How do you grip a surface that is part bare backbone, part grease and part charge? This site on a Zn(2)-C6 fungal-type domain-containing protein from Pleosporales presents a short strand with hydrogen-bonding groups to satisfy, surrounded by aromatic rings, aliphatic side chains and charged residues.

The target sequence: MTVYRCKRCEEKKLRCFVDTATGRCAGCISVGAECSLFVSEEEWEKVQREKRQKRLELARIEEDAARVRRELLEVEAREHDFADRDLAILNFQDRAKEQAEGSSAPGG

The starting design, an 87-residue minibinder: LKIIIGNISMLPENVGEKVMLMIREGKSAKDIIKKIKKAAKEDKKYGYDVSIGPVEINGKEYIIIFIEDESDREEDVKELKRQLKNQ

Computed backbone of the complex, before any changes:
């Protein structure tokens, strides 16, 4: 089990209370110590950059997924056309290879 | 009027990290409470919940967002009061 607290609170086995105005725990504020929970400007900017990059990556993936979905529908449409013309041919030669025109009903 | 969250060590690491980012972003206490409550419902392993109460410590008023399982809210207040005495 992993618990979340600043380094000072962990070392001193203290309960950890965070002041929401400063982002630092009460104990660190009280003694003027640096608080390991504090999110610096640099760390914040890094997180924002990573978030933006992931958002762009997700958008690209969603675009690719839409394309693949469309391509799948096209393949399924071809499957239906194939079945209409020559139903048996793709299902491995039950009979005459020559004339599968009996399967001319549209698939879709 | 100051808003304090704790005992934050009751939170799983990933939840605690998210809460600190929300604080840095300036999210409201309401949004932070919702996040913690949602995480608590999804994470039966840790068994914590959230409550809110105004508390006076050394003549100052605070709103404390308590993170607790069935632990005594009053013990958290006592510990916080002791930590603030060094200010």
């Amino acid at each position: 089990m992993t618990v979340y607290r600043c380094k000072r609170c962990e070392e001193k086995k203290l309960r950890c209370f965070v002041d929401t105005a400063t982002g630092r725990c009460a104990g660190c504020i009280s003694v003027g110590a640096e608080c390991s929970l504090f999110v610096s400007e640099e760390e914040w900017e890094k997180v924002q950059r990573e978030k933006r990059q992931k958002r762009l990556e997700l958008a690209r993936i969603e675009e690719d997924a839409a394309r693949v979905r469309r391509e799948l529908l096209e393949v399924e449409a071809r499957e239906h056309d194939f079945a209409d013309r020559d139903l048996a041919i793709l299902n491995f030669q039950d009979r005459a290879k020559e004339q599968a025109e009996g399967s001319s009903a549209p698939g879709g | 009027l100051k808003i304090i969250i704790g005992n934050i060590s009751m939170l799983p690491e990933n939840v605690g990290e998210k809460v600190m980012l929300m604080i840095r972003e300036g999210k409201s206490a309401k949004d932070i409470i919702k996040k913690i409550k949602k995480a608590a419902k999804e994470d039966k392993k840790y068994g914590y919940d959230v409550s809110i109460g105004p508390v006076e410590i050394n003549g100052k008023e605070y709103i404390i967002i308590f993170i607790e399982d069935e632990s005594d809210r009053e013990e958290d207040v006592k510990e916080l009061k002791r930590q603030l005495k060094n200010q």

Every structure here is predicted, and every verdict on binding is computed from those structures rather than measured. Each candidate is built from, and compared with, the best design so far: the baseline.

## Candidate 1

I5L changes a strand residue that pairs with target Val18 and touches Thr20, while R24K changes a helix residue contacting target Val39, Glu41 and Trp44. In the model, the pair renders the binder far less sticky. The backbone hydrogen bonds survive, but Leu5 loses target Thr20, and Lys24 loses the Glu41 salt bridge and Val39 packing. Keeping the same charge or greasiness apparently does not guarantee the same fit.

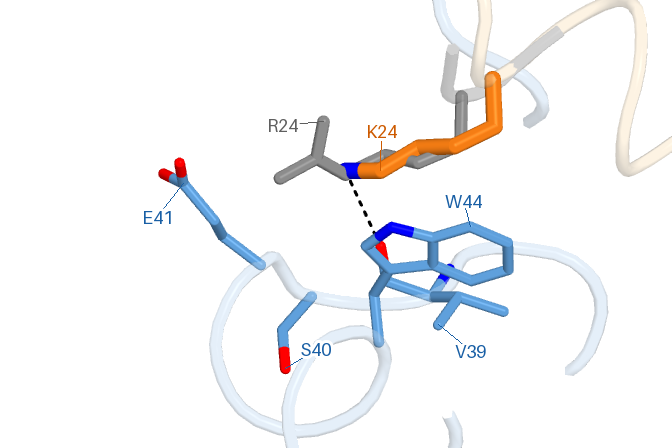
R24K beside target Val39, Glu41 and Trp44, with the old side chain gray, the new one orange and target residues blue. Dashes in these pictures mark polar contacts in a single prediction; the discussion ignores those that don't recur across predictions.

## Candidate 2

I3L and I23K alter residues that meet target Thr20, and L80V shortens one resting on target Phe17. The way I see it, the trio is a large predicted loss for binding. No reliable bound arrangement emerges, so the cause stays unclear.

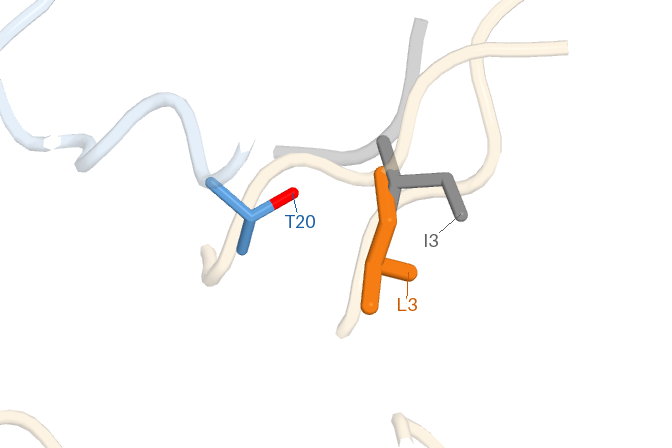
I3L beside target Thr20.

## Candidate 3

Binder Gly16 grazes target Tyr4, and Glu17 lies against it. Now, when it comes to G16N and E17I, predicted binding gets worse. Asn16 takes up the ring contact as Ile17 largely gives it up, and binder Ser9 and Leu11 lose their backbone hydrogen bonds to Tyr4. Disturbing that loop may be the real cost.

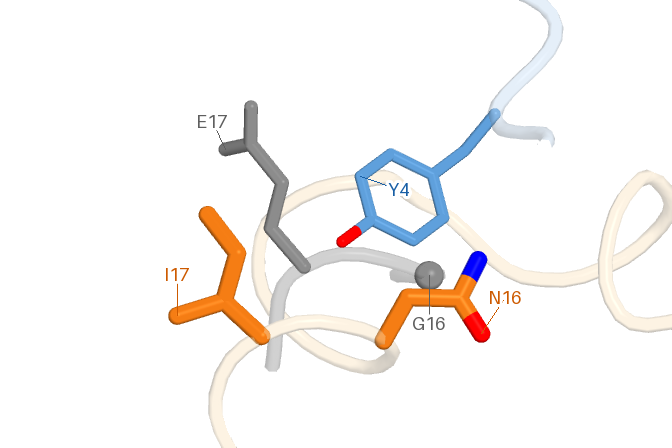
G16N and E17I around target Tyr4.

## Candidate 4

Two changes are made to the binder: E25R, at a contact with target Trp44, and L84M, at the fringe of target Ala26. The predicted outcome is essentially no change. Met84 settles against Ala26, while binder Arg24 and Arg25 loosen from Trp44, so gains and losses may cancel. The starting design remains the baseline.

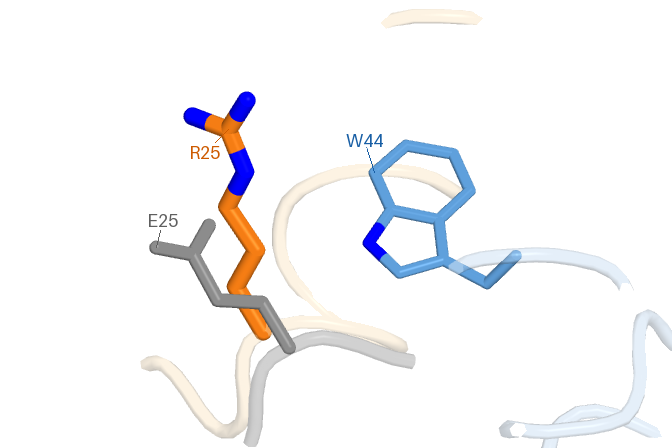
E25R next to target Trp44.

## Candidate 5

N7W, L11D and R24G replace residues that hydrogen-bond to the target backbone at Cys16, Tyr4 and Val39, respectively. They render the modelled binder much less sticky, with no dependable placement. Glycine cannot reproduce arginine's packing or salt bridge, though either companion substitution could also be responsible.

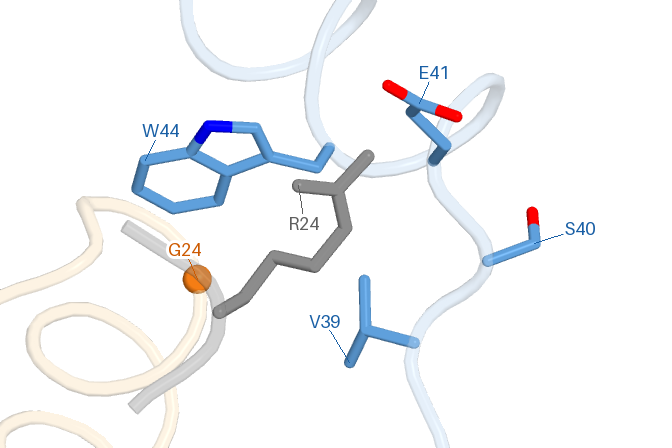
R24G near target Val39, Glu41 and Trp44.

## Candidate 6

I23Y, Y46F and E79S alter contacts with target Thr20, Met1 and the Arg15/Phe17 pair, in that order. I read the prediction as a heavy loss for binding. The complex is too uncertain to interpret, although tyrosine may be too bulky beside Thr20.

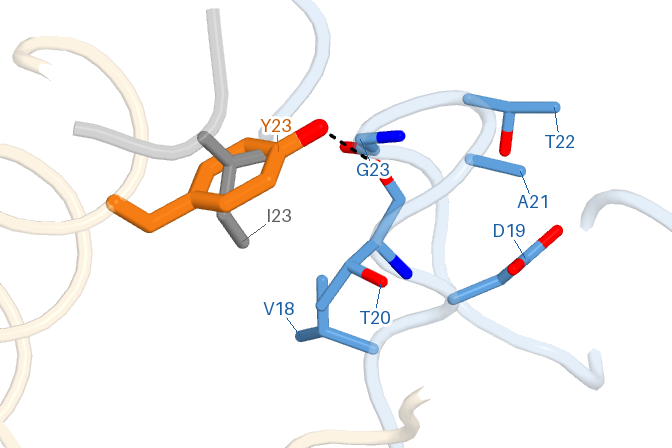
I23Y alongside the target stretch from Val18 to Gly23.

## Candidate 7

Binder Ile8 nestles among target Tyr4, Cys16 and Val18, Leu21 meets target Val39 and Trp44, and Leu80 covers target Phe17. With I8K, L21N and L80K, predicted binding gets far worse. The binder finds no convincing position, plausibly because polar groups replace hydrophobic ones across the interface.

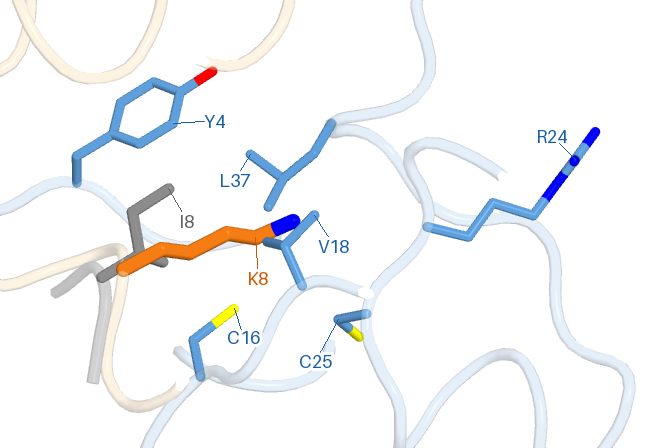
I8K laid onto the baseline pose, among target Tyr4, Cys16, Val18 and Leu37.

## Candidate 8

The binder's strand receives I5V and G6I. Ile5 pairs with target Val18 and touches Thr20, whereas Gly6 only brushes target Cys16 and Phe17. The computed outcome is an improvement, and both substitutions enter the baseline.

The strand pairing slips by one residue. Ile6 now bonds to target Val18 and leans on Thr20, Ile4 takes over Ile3's hydrogen bonds to Thr20, and Val5 lies against target Phe17 and Val18. This new register probably fits the branched side chains more snugly while keeping the backbone satisfied.

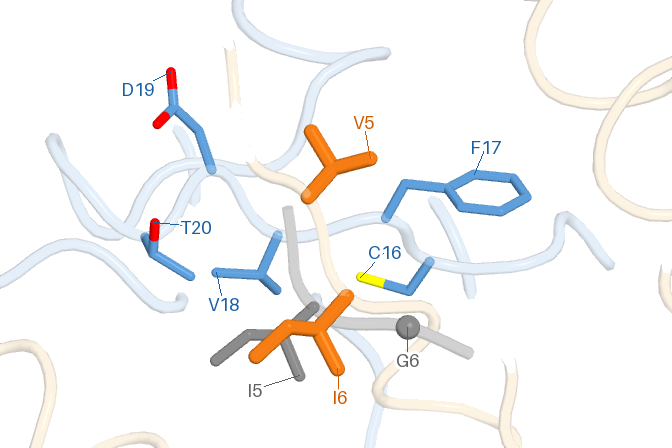
I5V and G6I along target Cys16 through Thr20.

## Candidate 9

I8D replaces the isoleucine lodged among target Tyr4, Cys16 and Val18. It comes with M10D, at a position without steady contact, and L84E, which skirts target Ala26 and Ser30. Together they render the binder far less sticky in the prediction, leaving its position unresolved. The cost of burying aspartate in a hydrophobic patch is a likely contributor.

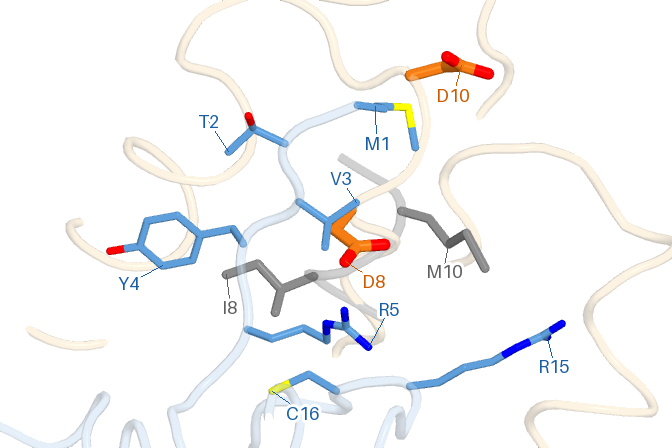
I8D and M10D laid onto the baseline pose, near target Met1, Tyr4 and Cys16.

## Candidate 10

E17K reverses a charge beside target Tyr4. R24Y replaces an arginine that, in this baseline, bonds to target Leu37's backbone and touches Val39 and Trp44. As I see it, the pair is a major predicted loss. Without a trustworthy complex, contacts cannot explain why or apportion the blame.

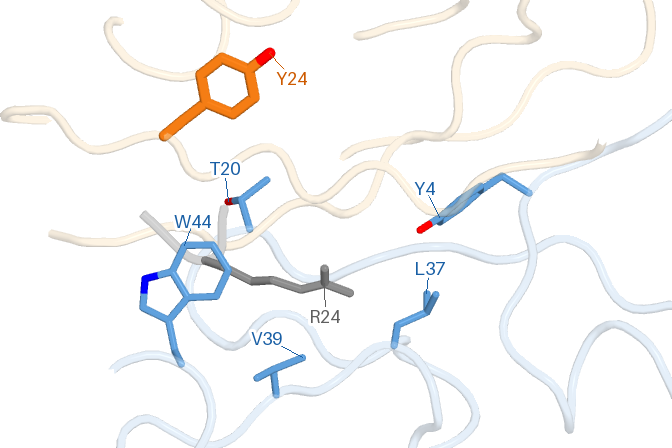
R24Y laid onto the baseline pose, facing target Leu37, Val39 and Trp44.

## Candidate 11

Binder Ile8 and Met20 share target Tyr4 and Val18, Ser9 meets target Arg5 and Cys16, and Arg24 reaches target Val39 and Trp44. When it comes to I8K, S9T, M20L and R24K, expected binding gets much worse. No clear docking results. Lysine at position 8 is again a suspect, though never tested alone.

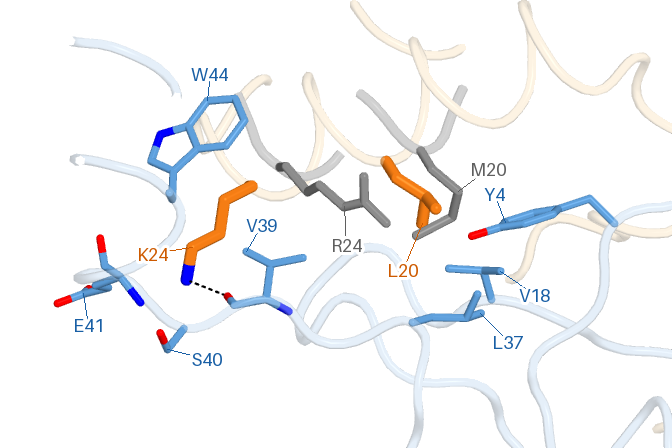
R24K and M20L with target Tyr4, Val18, Leu37, Val39 and Trp44.

## Candidate 12

Three changes are made: M20F, amid target Tyr4, Val18, Gly23 and Leu37; R24F, against target Val39 and Trp44; and L80D, on target Phe17. The predicted outcome is a steep decline, with no credible bound structure. A rigid ring may not fit where flexible methionine does, and aspartate is probably a poor partner for Phe17.

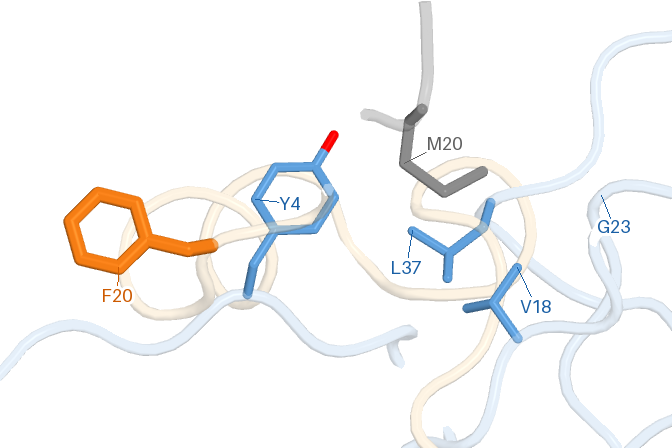
M20F laid onto the baseline pose, among target Tyr4, Val18, Gly23 and Leu37.

## Candidate 13

E17Y, I23N and R24L rework the first helix where it meets target Tyr4, Thr20 and the Leu37/Val39/Trp44 patch. They leave the modelled binder far less sticky, and its placement uncertain. Asparagine may weaken hydrophobic packing, while leucine's side chain cannot hydrogen-bond to the target backbone.

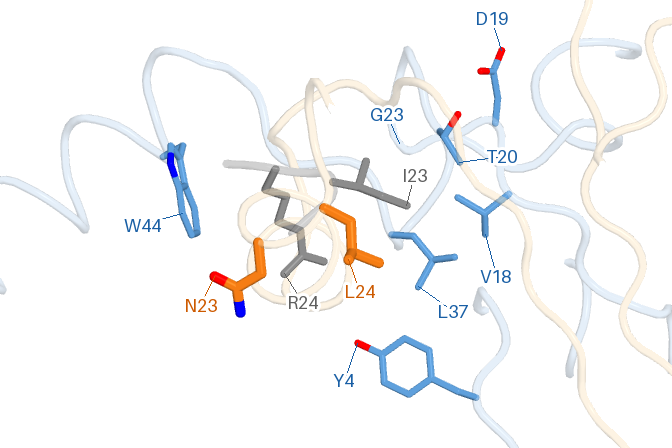
R24L and I23N laid onto the baseline pose, near target Thr20, Leu37 and Trp44.

## Candidate 14

V5I and I6A alter the strand residues covering target Phe17, Val18 and Thr20. They arrive with E17K, beside target Tyr4, and R82N, which has no steady partner. To my eye, the set is a predicted loss for binding. The strand slides back to its original register, with Ile5 pairing to target Val18, while Lys17 keeps the Tyr4 contact. This suggests that the side chains at positions 5 and 6 set the register.

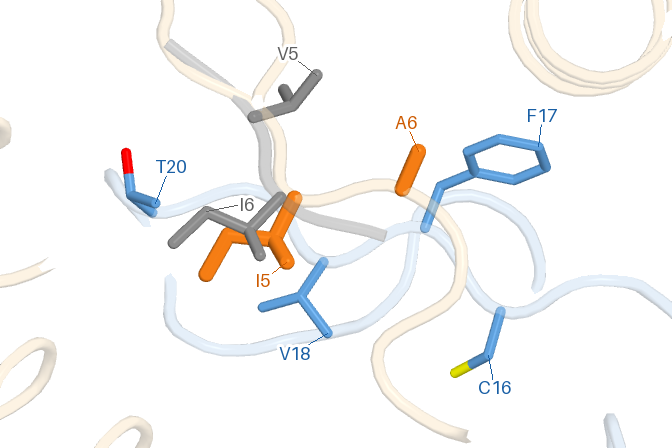
V5I and I6A by target Phe17, Val18 and Thr20, with the old binder laid onto the new pose.

## Candidate 15

Binder Glu25 rests on target Trp44, while Ala29, Tyr46 and Asn86 only skim target Thr20, Met1 and Ser30. With E25L, A29H, Y46V and N86Y, computed binding gets worse. Leu25 keeps Trp44 and Tyr86 finds target Val31, but His29 and Val46 make no steady contact. These small shifts do not clearly explain the decline.

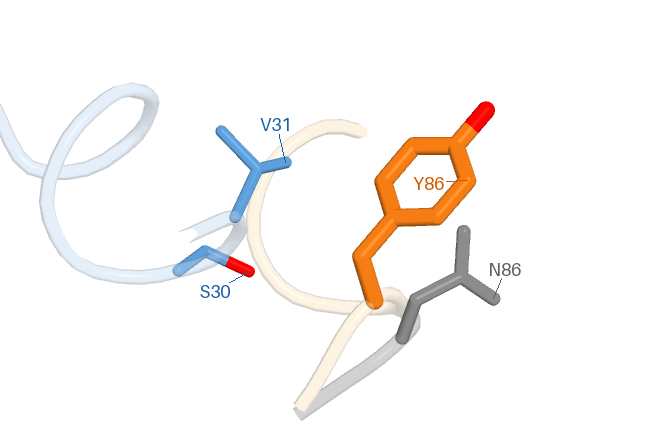
N86Y beside target Ser30 and Val31.

## Candidate 16

The binder takes on I8L, within the target's Tyr4/Cys16/Val18 patch; M10A, where there is no steady contact; and E17K, against target Tyr4. The predicted outcome is an improvement, and all three are carried forward.

Leu8 keeps the old contacts and also reaches target Leu37. Ala10 grazes target Met1, Lys17 stays on Tyr4, and binder Glu13 and Ile23 pick up target Val3 and Val18, respectively. Leucine's different branching may fill the patch better, although its contribution is not isolated.

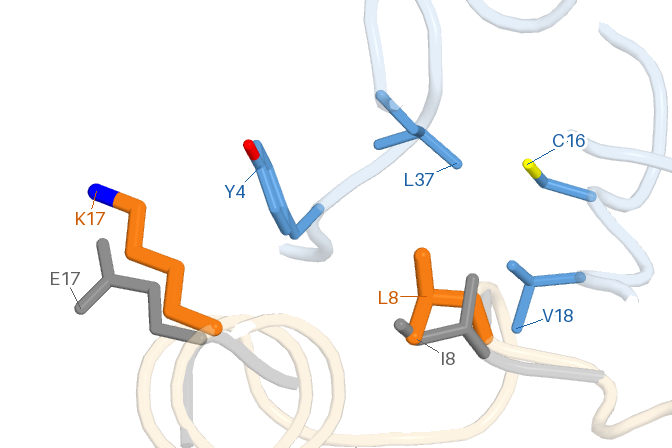
I8L and E17K with target Tyr4, Cys16, Val18 and Leu37.

## Candidate 17

N7F, I23T and E25W change residues touching target Phe17, Val18/Thr20 and Trp44, while Q83M replaces a glutamine bonded to target Arg15's backbone. In the model, they render the binder less sticky. Phe7 adds contact with Arg15 and Trp25 keeps Trp44, but Thr23 loses Val18, and Met83 touches target Gly27 while forfeiting the Arg15 hydrogen bond. Extra aromatic bulk seemingly fails to cover those losses.

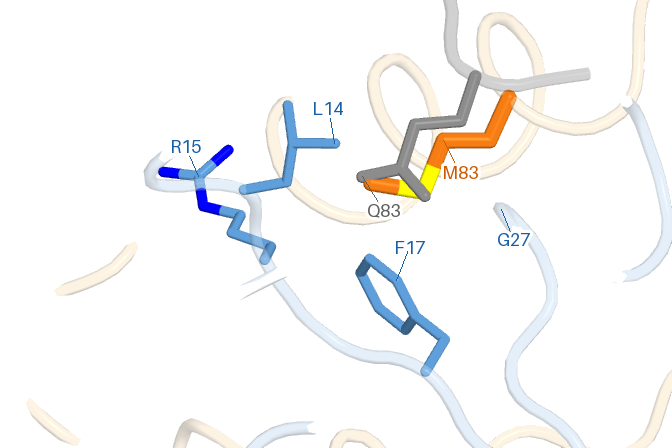
Q83M among target Leu14, Arg15, Phe17 and Gly27.

## Candidate 18

I6Q replaces the strand side chain lying on target Thr20, and E13L changes a helix residue spanning target Thr2, Val3 and Tyr4. My reading is a predicted loss for binding. Gln6 still pairs with target Val18 but leaves Thr20, and Leu13 loses Val3 and the backbone bond to Thr2. Either loosened attachment could account for it.

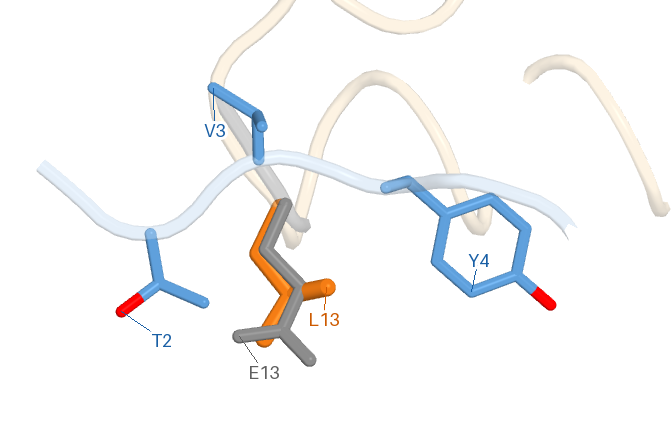
E13L against target Thr2, Val3 and Tyr4.

## Candidate 19

Binder Arg24 bonds to target Leu37's backbone and touches Val39 and Trp44, and Glu25 also meets Trp44. Binder Leu1 and Lys35 have no steady target partners. Now, when it comes to L1M, R24Y, E25Q and K35L, predicted binding gets better, and this becomes the baseline.

Tyr24 preserves arginine's contacts and adds packing against Leu37, plausibly because tyrosine combines a broad ring with a hydrogen-bond donor. Gln25 stays on Trp44, binder Ile32 gains target Thr20, and binder Met1 and Leu35 remain off the interface. Candidate 10 also pairs Tyr24 with Lys17 yet fares badly, so tyrosine's value seems to depend on the surrounding sequence.

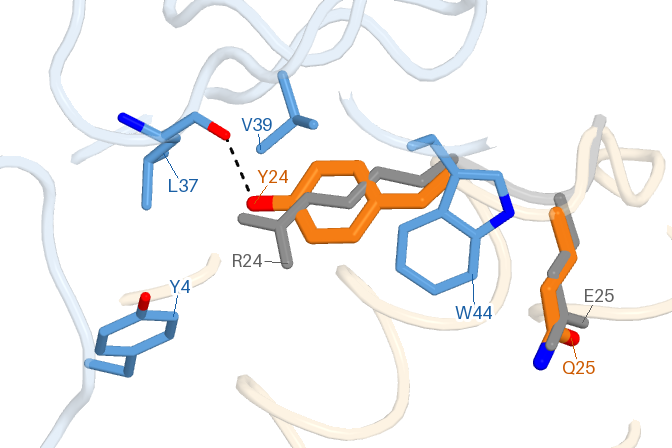
R24Y and E25Q with target Tyr4, Leu37, Val39 and Trp44.

## What the target asks of a binder

Candidate 19 is the best design overall, predicted to bind far better than the start. It carries L1M, I5V, G6I, I8L, M10A, E17K, R24Y, E25Q and K35L.

Its sequence: MKIIVINLSALPENVGKKVMLMIYQGKSAKDIIKLIKKAAKEDKKYGYDVSIGPVEINGKEYIIIFIEDESDREEDVKELKRQLKNQ

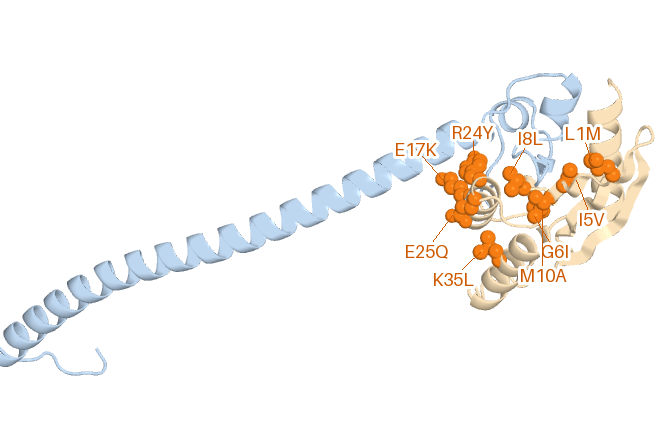
The final complex, with the target pale blue, the binder pale orange and side chains that differ from the start as orange spheres.

The predictions favor backbone pairing from binder positions 4, 6 and 8 to target Thr20, Val18 and Cys16, with branched, hydrophobic Val5 and Ile6 apparently setting the register. Binder Leu8, Met20 and Ile23 supply nonpolar packing around target Val18, while Glu13 and Lys17 lie against target Tyr4. Position 24 appears to suit a large side chain that both packs and donates a hydrogen bond: arginine or, in a suitable background, tyrosine. On the binder's third helix, Asp76 pairs with target Arg15's charge, Gln83 bonds to its backbone, and Leu80 covers target Phe17.

The predictions disfavor candidates with charges at binder positions 8 or 80, polar replacements at 23, or a small or polar residue at 6. Because substitutions always arrive in groups, these preferences are inferences, and even conservative swaps deserve checking in context.